A tryptophan on a loop stands out at this site on an HTH luxR-type domain-containing protein from Comamonadaceae. The starting nanobody cups it with framework residues, while its CDR loops meet a helix and nearby strands. All structures and binding outcomes here are predictions, with no experiment behind them.

Target: MNTLSSVTPDVDPVQFLQIAGQGAQLRSHADLWRWLQGDVQRWLPHDILLVGWGDFRAGDLQYDIVSSLPGLRTHLCPASRIAPLVNYFRDCWVAALSQPCQLDISGCGQLLGEAGQGWAPAPGTPGMQTALVHGVGDGRMGGERIFAALSSDLAPAGGASALKLLVPFIDSALRRMPPAPMRQPGAERTQVEQMVVRLGQLSERERQIMVWVAMGKTNPEIGCILHISEFTVKNHMKSIFSKLDVTNRAQAVAKLTRMSAYA

Starting nanobody: QVQLVETGGGLVQPGGSLRLSCTASGFTFEDSWYHWVRQAPGKGLEWLSGILLDGDNTFYADSVKGRFTISRDNAKNTLYLQMNSLQPDDTAVYFCAKETVSLMSPNTDYWGQGTQVTVSS

Structure prediction before any mutation:
Amino acid sequence: MNTLSSVTPDVDPVQFLQIAGQGAQLRSHADLWRWLQGDVQRWLPHDILLVGWGDFRAGDLQYDIVSSLPGLRTHLCPASRIAPLVNYFRDCWVAALSQPCQLDISGCGQLLGEAGQGWAPAPGTPGMQTALVHGVGDGRMGGERIFAALSSDLAPAGGASALKLLVPFIDSALRRMPPAPMRQPGAERTQVEQMVVRLGQLSERERQIMVWVAMGKTNPEIGCILHISEFTVKNHMKSIFSKLDVTNRAQAVAKLTRMSAYA
Amino acid sequence: QVQLVETGGGLVQPGGSLRLSCTASGFTFEDSWYHWVRQAPGKGLEWLSGILLDGDNTFYADSVKGRFTISRDNAKNTLYLQMNSLQPDDTAVYFCAKETVSLMSPNTDYWGQGTQVTVSS
């Protein structure tokens, strides 16, 4: 359980107002990212910012991963790992009576950087040590938004207070951003890129196996086709199930078929 | 129209060097992250390198660290990959990829068509 700190800001009010004022003037996603990775980092050092929103209890949870680390992107990390983490942070924040909290997350292992990411692994992503969590909204109305600043270092003194002060401005800036530009020409390219990322999680041998699985071949038949043992095929199937986050052949075929239907 | 066009591929002898270019048009070049990714024959995609908005933050896969250098010239809307000490297992199609900086919205990635690099004696 976290330790609730007394809310006594250890910040220069003039400098804080300058940072907040910068946030209020942002007009593009790139400028927002520059601000989050620039002046905001001086007040709130962190490696990963997780943002969660939606209906936490009804399973309609949305989240976004904001990080400069390569491969740590929302669409590249499995929901099976991220959603429970966001829910855990929300539960801790609620238990802290909606006050900011600091959590020791060193025991959670490599959170995002060693997920079965596709083509963009996060090489050498450090293990996260601490999370600073705060949120906004009314739990009665189901409009909560949770902000978790994860760091590979111990949080500095006053970090929870800094997060409390910054969250309303970060939230406002995020909500003011225009929709991402739509990619009109080559819409199939976006889906193909996502398919390539997901297929990139599979080795070349695993992809070859999944082609024959989709054609209805049995493991012994696949072994004959690919000149490998049935035991080797079964081991590849276990790896495939893990990488696709499925539990059986039918789910694997369905998932891969939906991934390739556009390509 | 968003376009990414890779150039600079070709045939090179082992130990040689090539510089790939990726010319971008149809969007604000300096407001995106860029990556180089390759696909060798019969293999999956391999991420090689990434570069953030201002060029100060670069990242490399262990397989190419020390041999390849990613850079960007925002004035020319061009991404570069300098490849030195090339070996036959560097033979692949090389893609540049644009990663849209998008927060609280679905990400979109855009890819070039690729350029072939063949390392053979």

Numbering runs sequentially along each chain and follows no antibody scheme. Every substitution is made in the reference, the best nanobody so far.

Is binding better after leucine 53 to tyrosine, phenylalanine 59 to histidine and threonine 108 to tyrosine, or not?

Prediction: Not. It's far worse. In the reference, CDR2's Leu53 rests against target Ala30, Trp33 and Arg34, and Phe59 against target Pro70, while CDR3's Thr108 grazes target Pro181. The variant cannot be placed reliably, and no single substitution can be blamed.

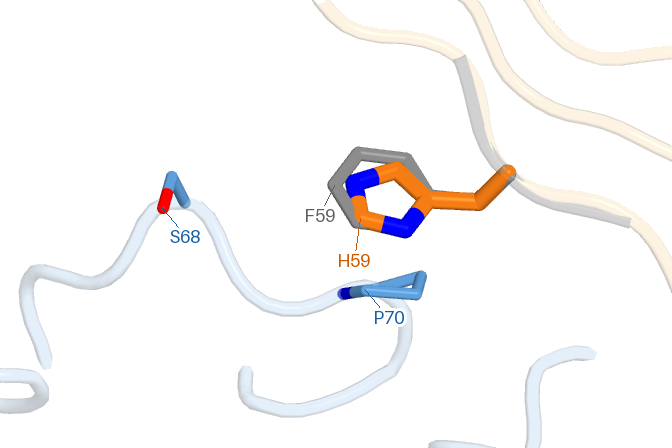
Phenylalanine 59 to histidine, overlaid on the reference pose, with the old side chain gray, the new one orange and target Ser68 and Pro70 blue. Throughout, dashed lines are the polar contacts of just the one model drawn; the discussion ignores those that don't recur across predictions.

Would aspartate 31 to leucine be a step backward for this binder?

Prediction: Yes, binding worsens sharply. Asp31 in CDR1 touches target Ala30 and forms a salt bridge with Arg34. Leucine cannot pair with that charge, which may explain why no dependable binding mode emerges.

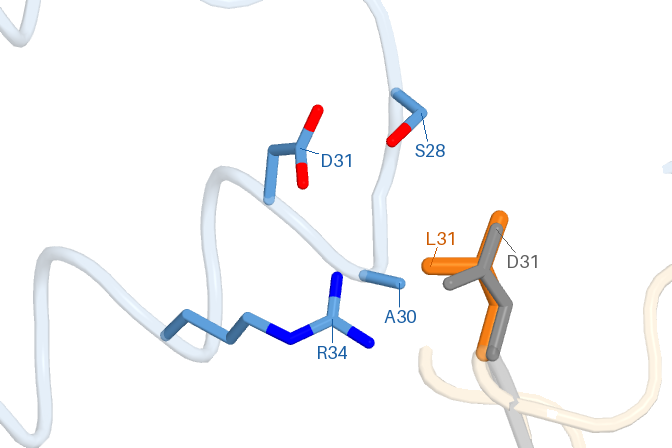
Aspartate 31 to leucine, overlaid near target Ala30 and Arg34.

Any binding penalty from glutamate 99 to isoleucine?

Prediction: Yes, a heavy one. Glu99 in CDR3 makes a salt bridge with target Arg73, and with isoleucine the nanobody's placement becomes uncertain. This arginine also seems to need an acidic partner.

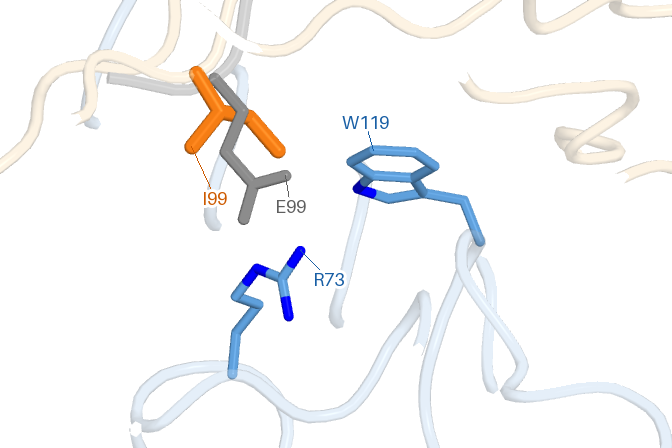
Glutamate 99 to isoleucine, overlaid near target Arg73 and Trp119.

Is binding better after tryptophan 33 to phenylalanine, or not?

Prediction: Better, yes. Either ring at this CDR1 position lies against the target's Trp33 and Arg73. The smaller one may let CDR3 settle closer: the pose shifts, bringing binder Thr100 onto target Pro181 and binder Leu103 onto target Trp33. This becomes the reference.

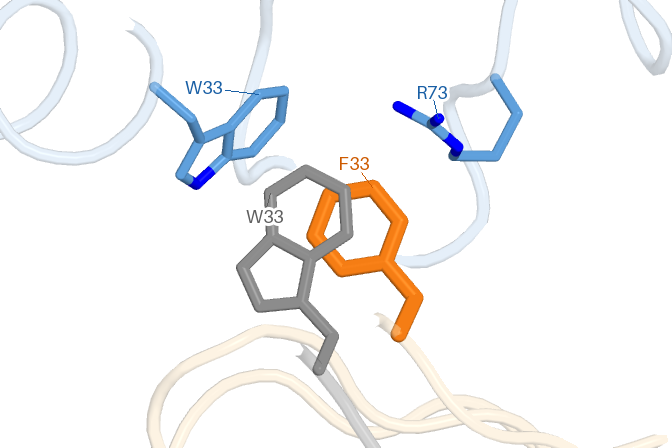
Tryptophan 33 to phenylalanine beside target Trp33 and Arg73.

Would leucine 53 to tyrosine, asparagine 107 to phenylalanine and aspartate 109 to proline be a step backward?

Prediction: Yes, a long one. In the reference CDR3, Asn107 only brushes target Arg73 and Asp109 has no lasting partner. No reliable complex forms, as in the earlier round with Tyr53. Tyrosine may crowd the target helix where leucine fits, though neither round isolates it.

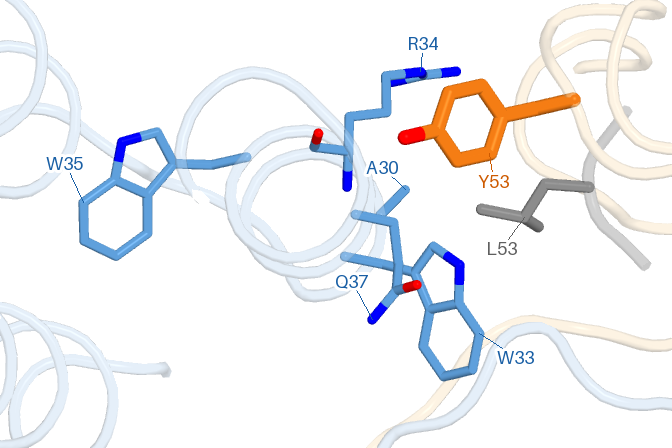
Leucine 53 to tyrosine beside target Ala30, Trp33 and Arg34.

Any binding penalty from serine 102 to proline, leucine 103 to phenylalanine and asparagine 107 to serine?

Prediction: Yes, a large one. Binder residue 103 loses its backbone hydrogen bond to target His29 and its packing with Leu32 and Trp33, and now just leans on His29. Binder Ser107 meets target His75. Pro102 makes as little contact as serine does, but its rigid backbone may distort CDR3.

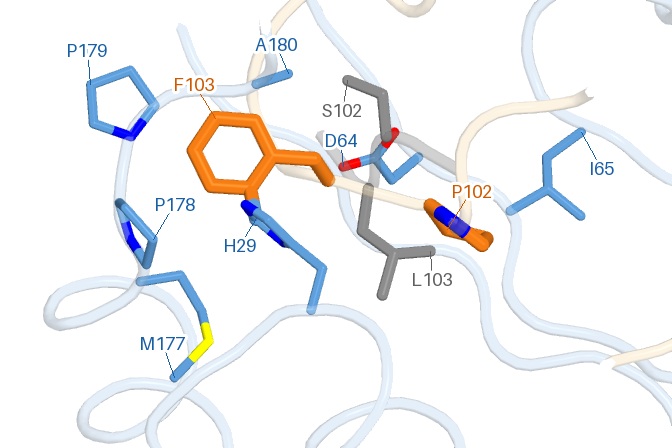
Leucine 103 to phenylalanine and serine 102 to proline near target His29 and Asp64.

Is binding better after leucine 52 to aspartate, glycine 55 to proline and leucine 103 to phenylalanine, or not?

Prediction: Better, yes. In CDR2, Asp52 hydrogen-bonds to target Trp33 and Ser68, which leucine only skims, while position 55 still has no steady contact. Binder Phe103 keeps the backbone bond to target His29 and reaches beyond Leu32 and Trp33 to Leu36, Val66 and Leu174, a hydrophobic pocket suited to a ring. Binder His35, Val37 and Leu45 also regain target Trp119. The credit cannot be divided, and all three substitutions enter the reference.

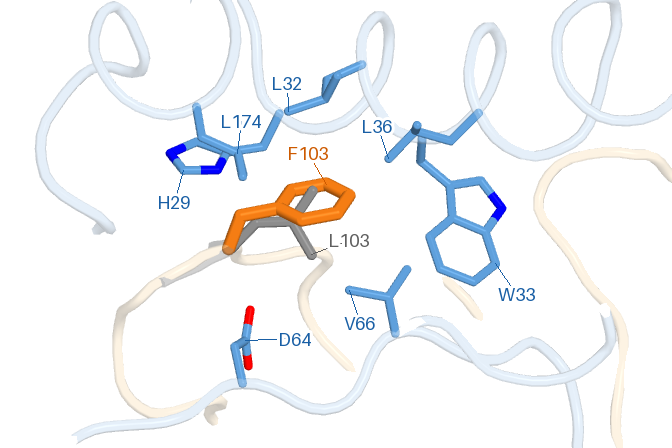
Leucine 103 to phenylalanine among target His29, Leu32, Leu36, Val66 and Leu174.

Would serine 102 to proline, serine 105 to glycine and asparagine 107 to serine set this binder back?

Prediction: Yes, binding worsens greatly. Binder Pro102 gains packing with target Trp33 and Arg73, but residue 105 leaves target Ala180 and residue 107 loosens from target His75. Binder His35, Val37 and Leu45 lose target Trp119, suggesting that a reshaped CDR3 unseats the framework.

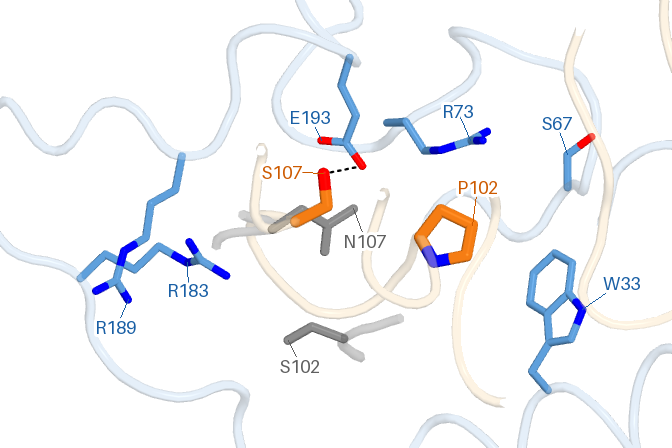
Serine 102 to proline and asparagine 107 to serine, superposed near target Trp33, Arg73 and Glu193.

Any binding penalty from serine 105 to valine, asparagine 107 to glycine and aspartate 109 to isoleucine?

Prediction: None; it's a bonus. Binder Val105 and Ile109 turn glancing contacts into packing with target Ala180 and Trp119, respectively. Gly107 trades target His75 for a backbone hydrogen bond to Gln194, and binder Pro106 gains target Met195. Nonpolar side chains around a flexible turn plausibly suit this surface. The set joins the reference.

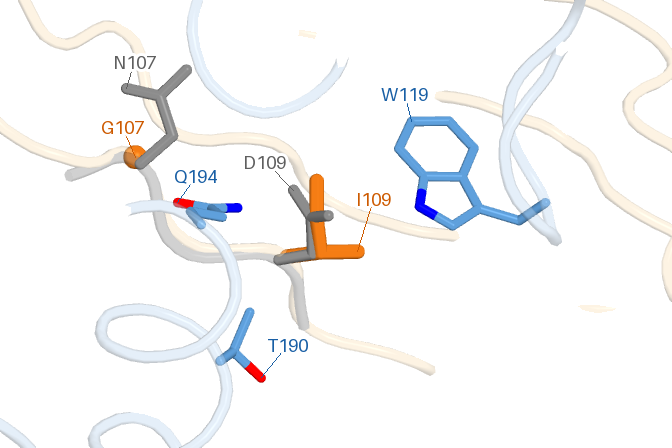
Aspartate 109 to isoleucine and asparagine 107 to glycine, superposed near target Trp119 and Gln194.

Is binding better after glutamate 99 to aspartate, phenylalanine 103 to tyrosine and isoleucine 109 to leucine, or not?

Prediction: Not. It's much worse. The shorter Asp99 keeps the salt bridge to target Arg73 but loses its packing there. Tyr103 exchanges the backbone bond to target His29 for one to Thr74 and touches less of the pocket, perhaps because its hydroxyl resists burial. Binder residues 35, 37, 45 and 109 part from target Trp119.

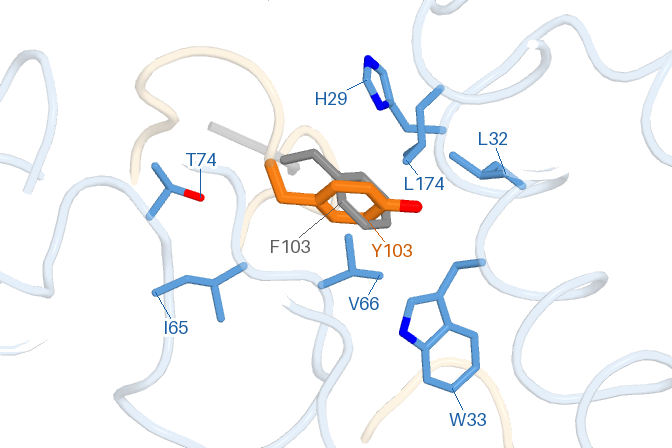
Phenylalanine 103 to tyrosine near target His29, Val66 and Thr74.

Would phenylalanine 33 to tyrosine, valine 101 to glutamine and proline 106 to asparagine be a step backward?

Prediction: Yes, a big one. Binder residue 33 moves from target Trp33 to Arg73, and residue 101 loses target His29. Asn106 lies by target His75, away from proline's partners Gln191, Gln194 and Met195. Added polarity and a looser loop may both contribute.

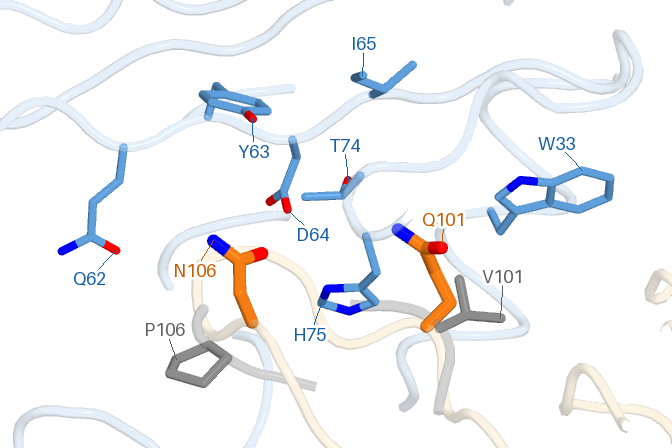
Proline 106 to asparagine and valine 101 to glutamine, superposed near target Trp33 and His75.

Any binding penalty from aspartate 52 to leucine, phenylalanine 59 to leucine and glycine 107 to leucine?

Prediction: Yes, a severe one. The nanobody adopts a different pose. Leu52 cannot make aspartate's hydrogen bonds to target Trp33 and Ser68, and Leu59 scarcely reaches the target's Ser68–Pro70 loop, which phenylalanine covers. Leu107 meets target His75 and loses the bond to Gln194.

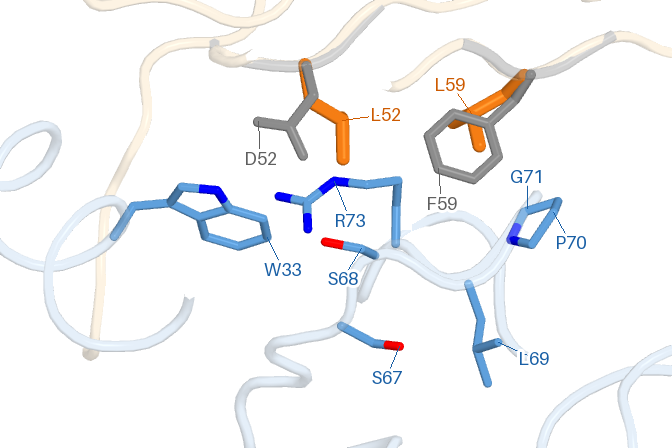
Phenylalanine 59 to leucine and aspartate 52 to leucine, superposed near target Trp33, Ser68 and Pro70.

Is binding better after valine 101 to tyrosine, phenylalanine 103 to tryptophan and valine 105 to glutamine, or not?

Prediction: Not. It's worse. Tyr101 and Gln105 keep the valines' partners. Trp103 leaves target Trp33 and Leu36 and spreads toward Val51, Trp53 and Tyr262. It may crowd binder Met104, which loses target Val51 and Leu174.

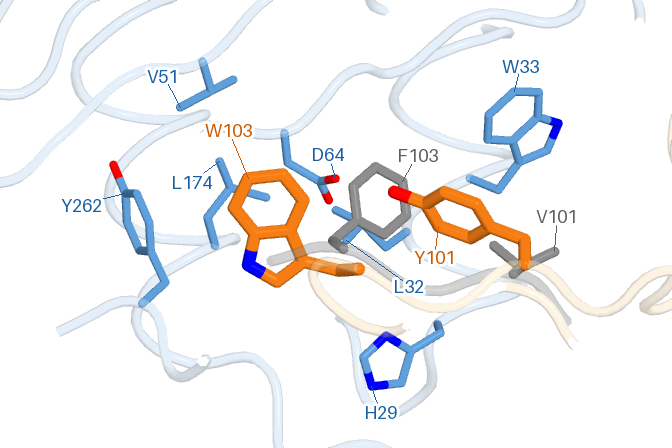
Phenylalanine 103 to tryptophan and valine 101 to tyrosine near target His29, Trp33 and Val51.

Would methionine 104 to asparagine be a step backward?

Prediction: Yes, binding worsens. Met104 in CDR3 nestles among target Val51, Trp53, Asp64, Leu174 and Tyr262. Asparagine keeps the backbone bond to Asp64 and adds a hydrogen bond to Leu174's backbone, which apparently cannot repay the lost hydrophobic packing.

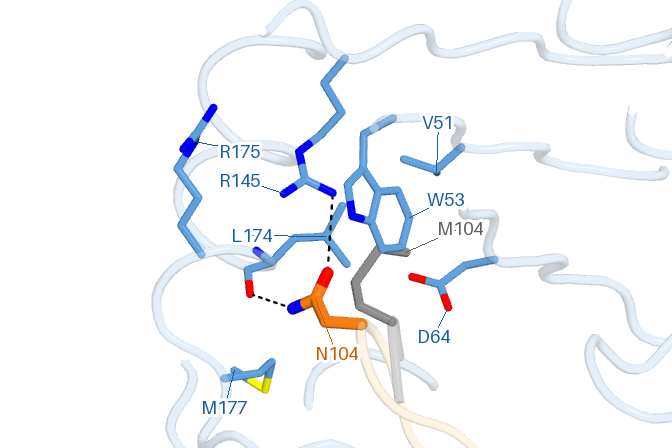
Methionine 104 to asparagine among target Val51, Trp53, Asp64 and Leu174.

Any binding penalty from histidine 35 to tryptophan, leucine 53 to methionine and methionine 104 to leucine?

Prediction: Yes, a steep one. Met53 keeps leucine's partners, and Leu104 loses only target Val51. However, CDR1's residue 35 loses target Trp119, as do framework Val37, Leu45 and Trp47. The bulkier Trp35 may obstruct that cradle, though it is not tested alone.

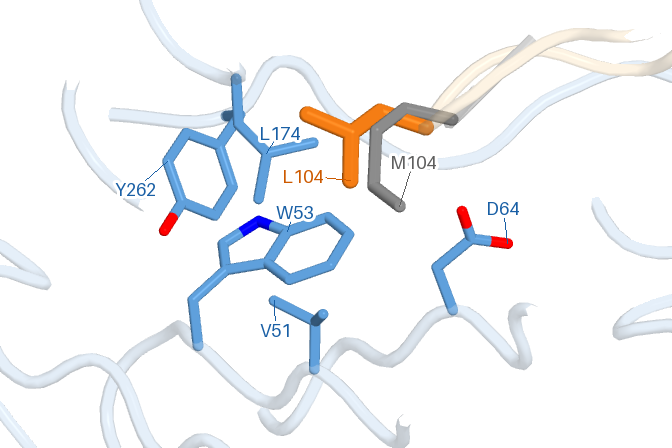
Methionine 104 to leucine among target Val51, Trp53 and Tyr262.

Which design comes out best?

Prediction: The reference from round nine, expected to bind far better than the start. It carries Phe33, Asp52, Pro55, Phe103, Val105, Gly107 and Ile109.

Final nanobody: QVQLVETGGGLVQPGGSLRLSCTASGFTFEDSFYHWVRQAPGKGLEWLSGIDLDPDNTFYADSVKGRFTISRDNAKNTLYLQMNSLQPDDTAVYFCAKETVSFMVPGTIYWGQGTQVTVSS

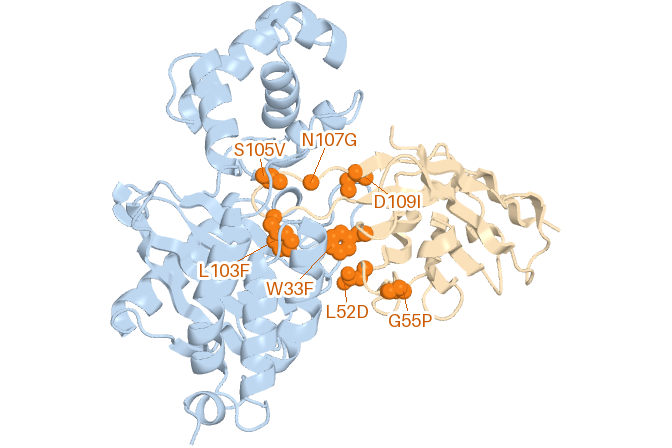
The final complex, with the target pale blue, the binder pale orange and side chains that differ from the start as orange spheres.

What does this target want from a binder?

The predictions favor acidic binder residues at 31 and 99, facing target Arg34 and Arg73, and a hydrogen-bond acceptor at 52 for target Trp33 and Ser68. They favor phenylalanine at 33, and Phe103 and Met104 in adjoining hydrophobic pockets, with backbone bonds to target His29 and Asp64. The best model also has Leu53 on the target helix, Phe59 over target Pro70, a Val105–Pro106–Gly107 turn, and His35, Ile109 and the hydrophobic framework around target Trp119.

They disfavor replacing the acids at 31 and 99 with hydrophobic residues, or making 104 polar. Less certainly, since the substitutions come in groups, they argue against tyrosine at 53, proline at 102, tryptophan at 35 and anything larger than phenylalanine at 103.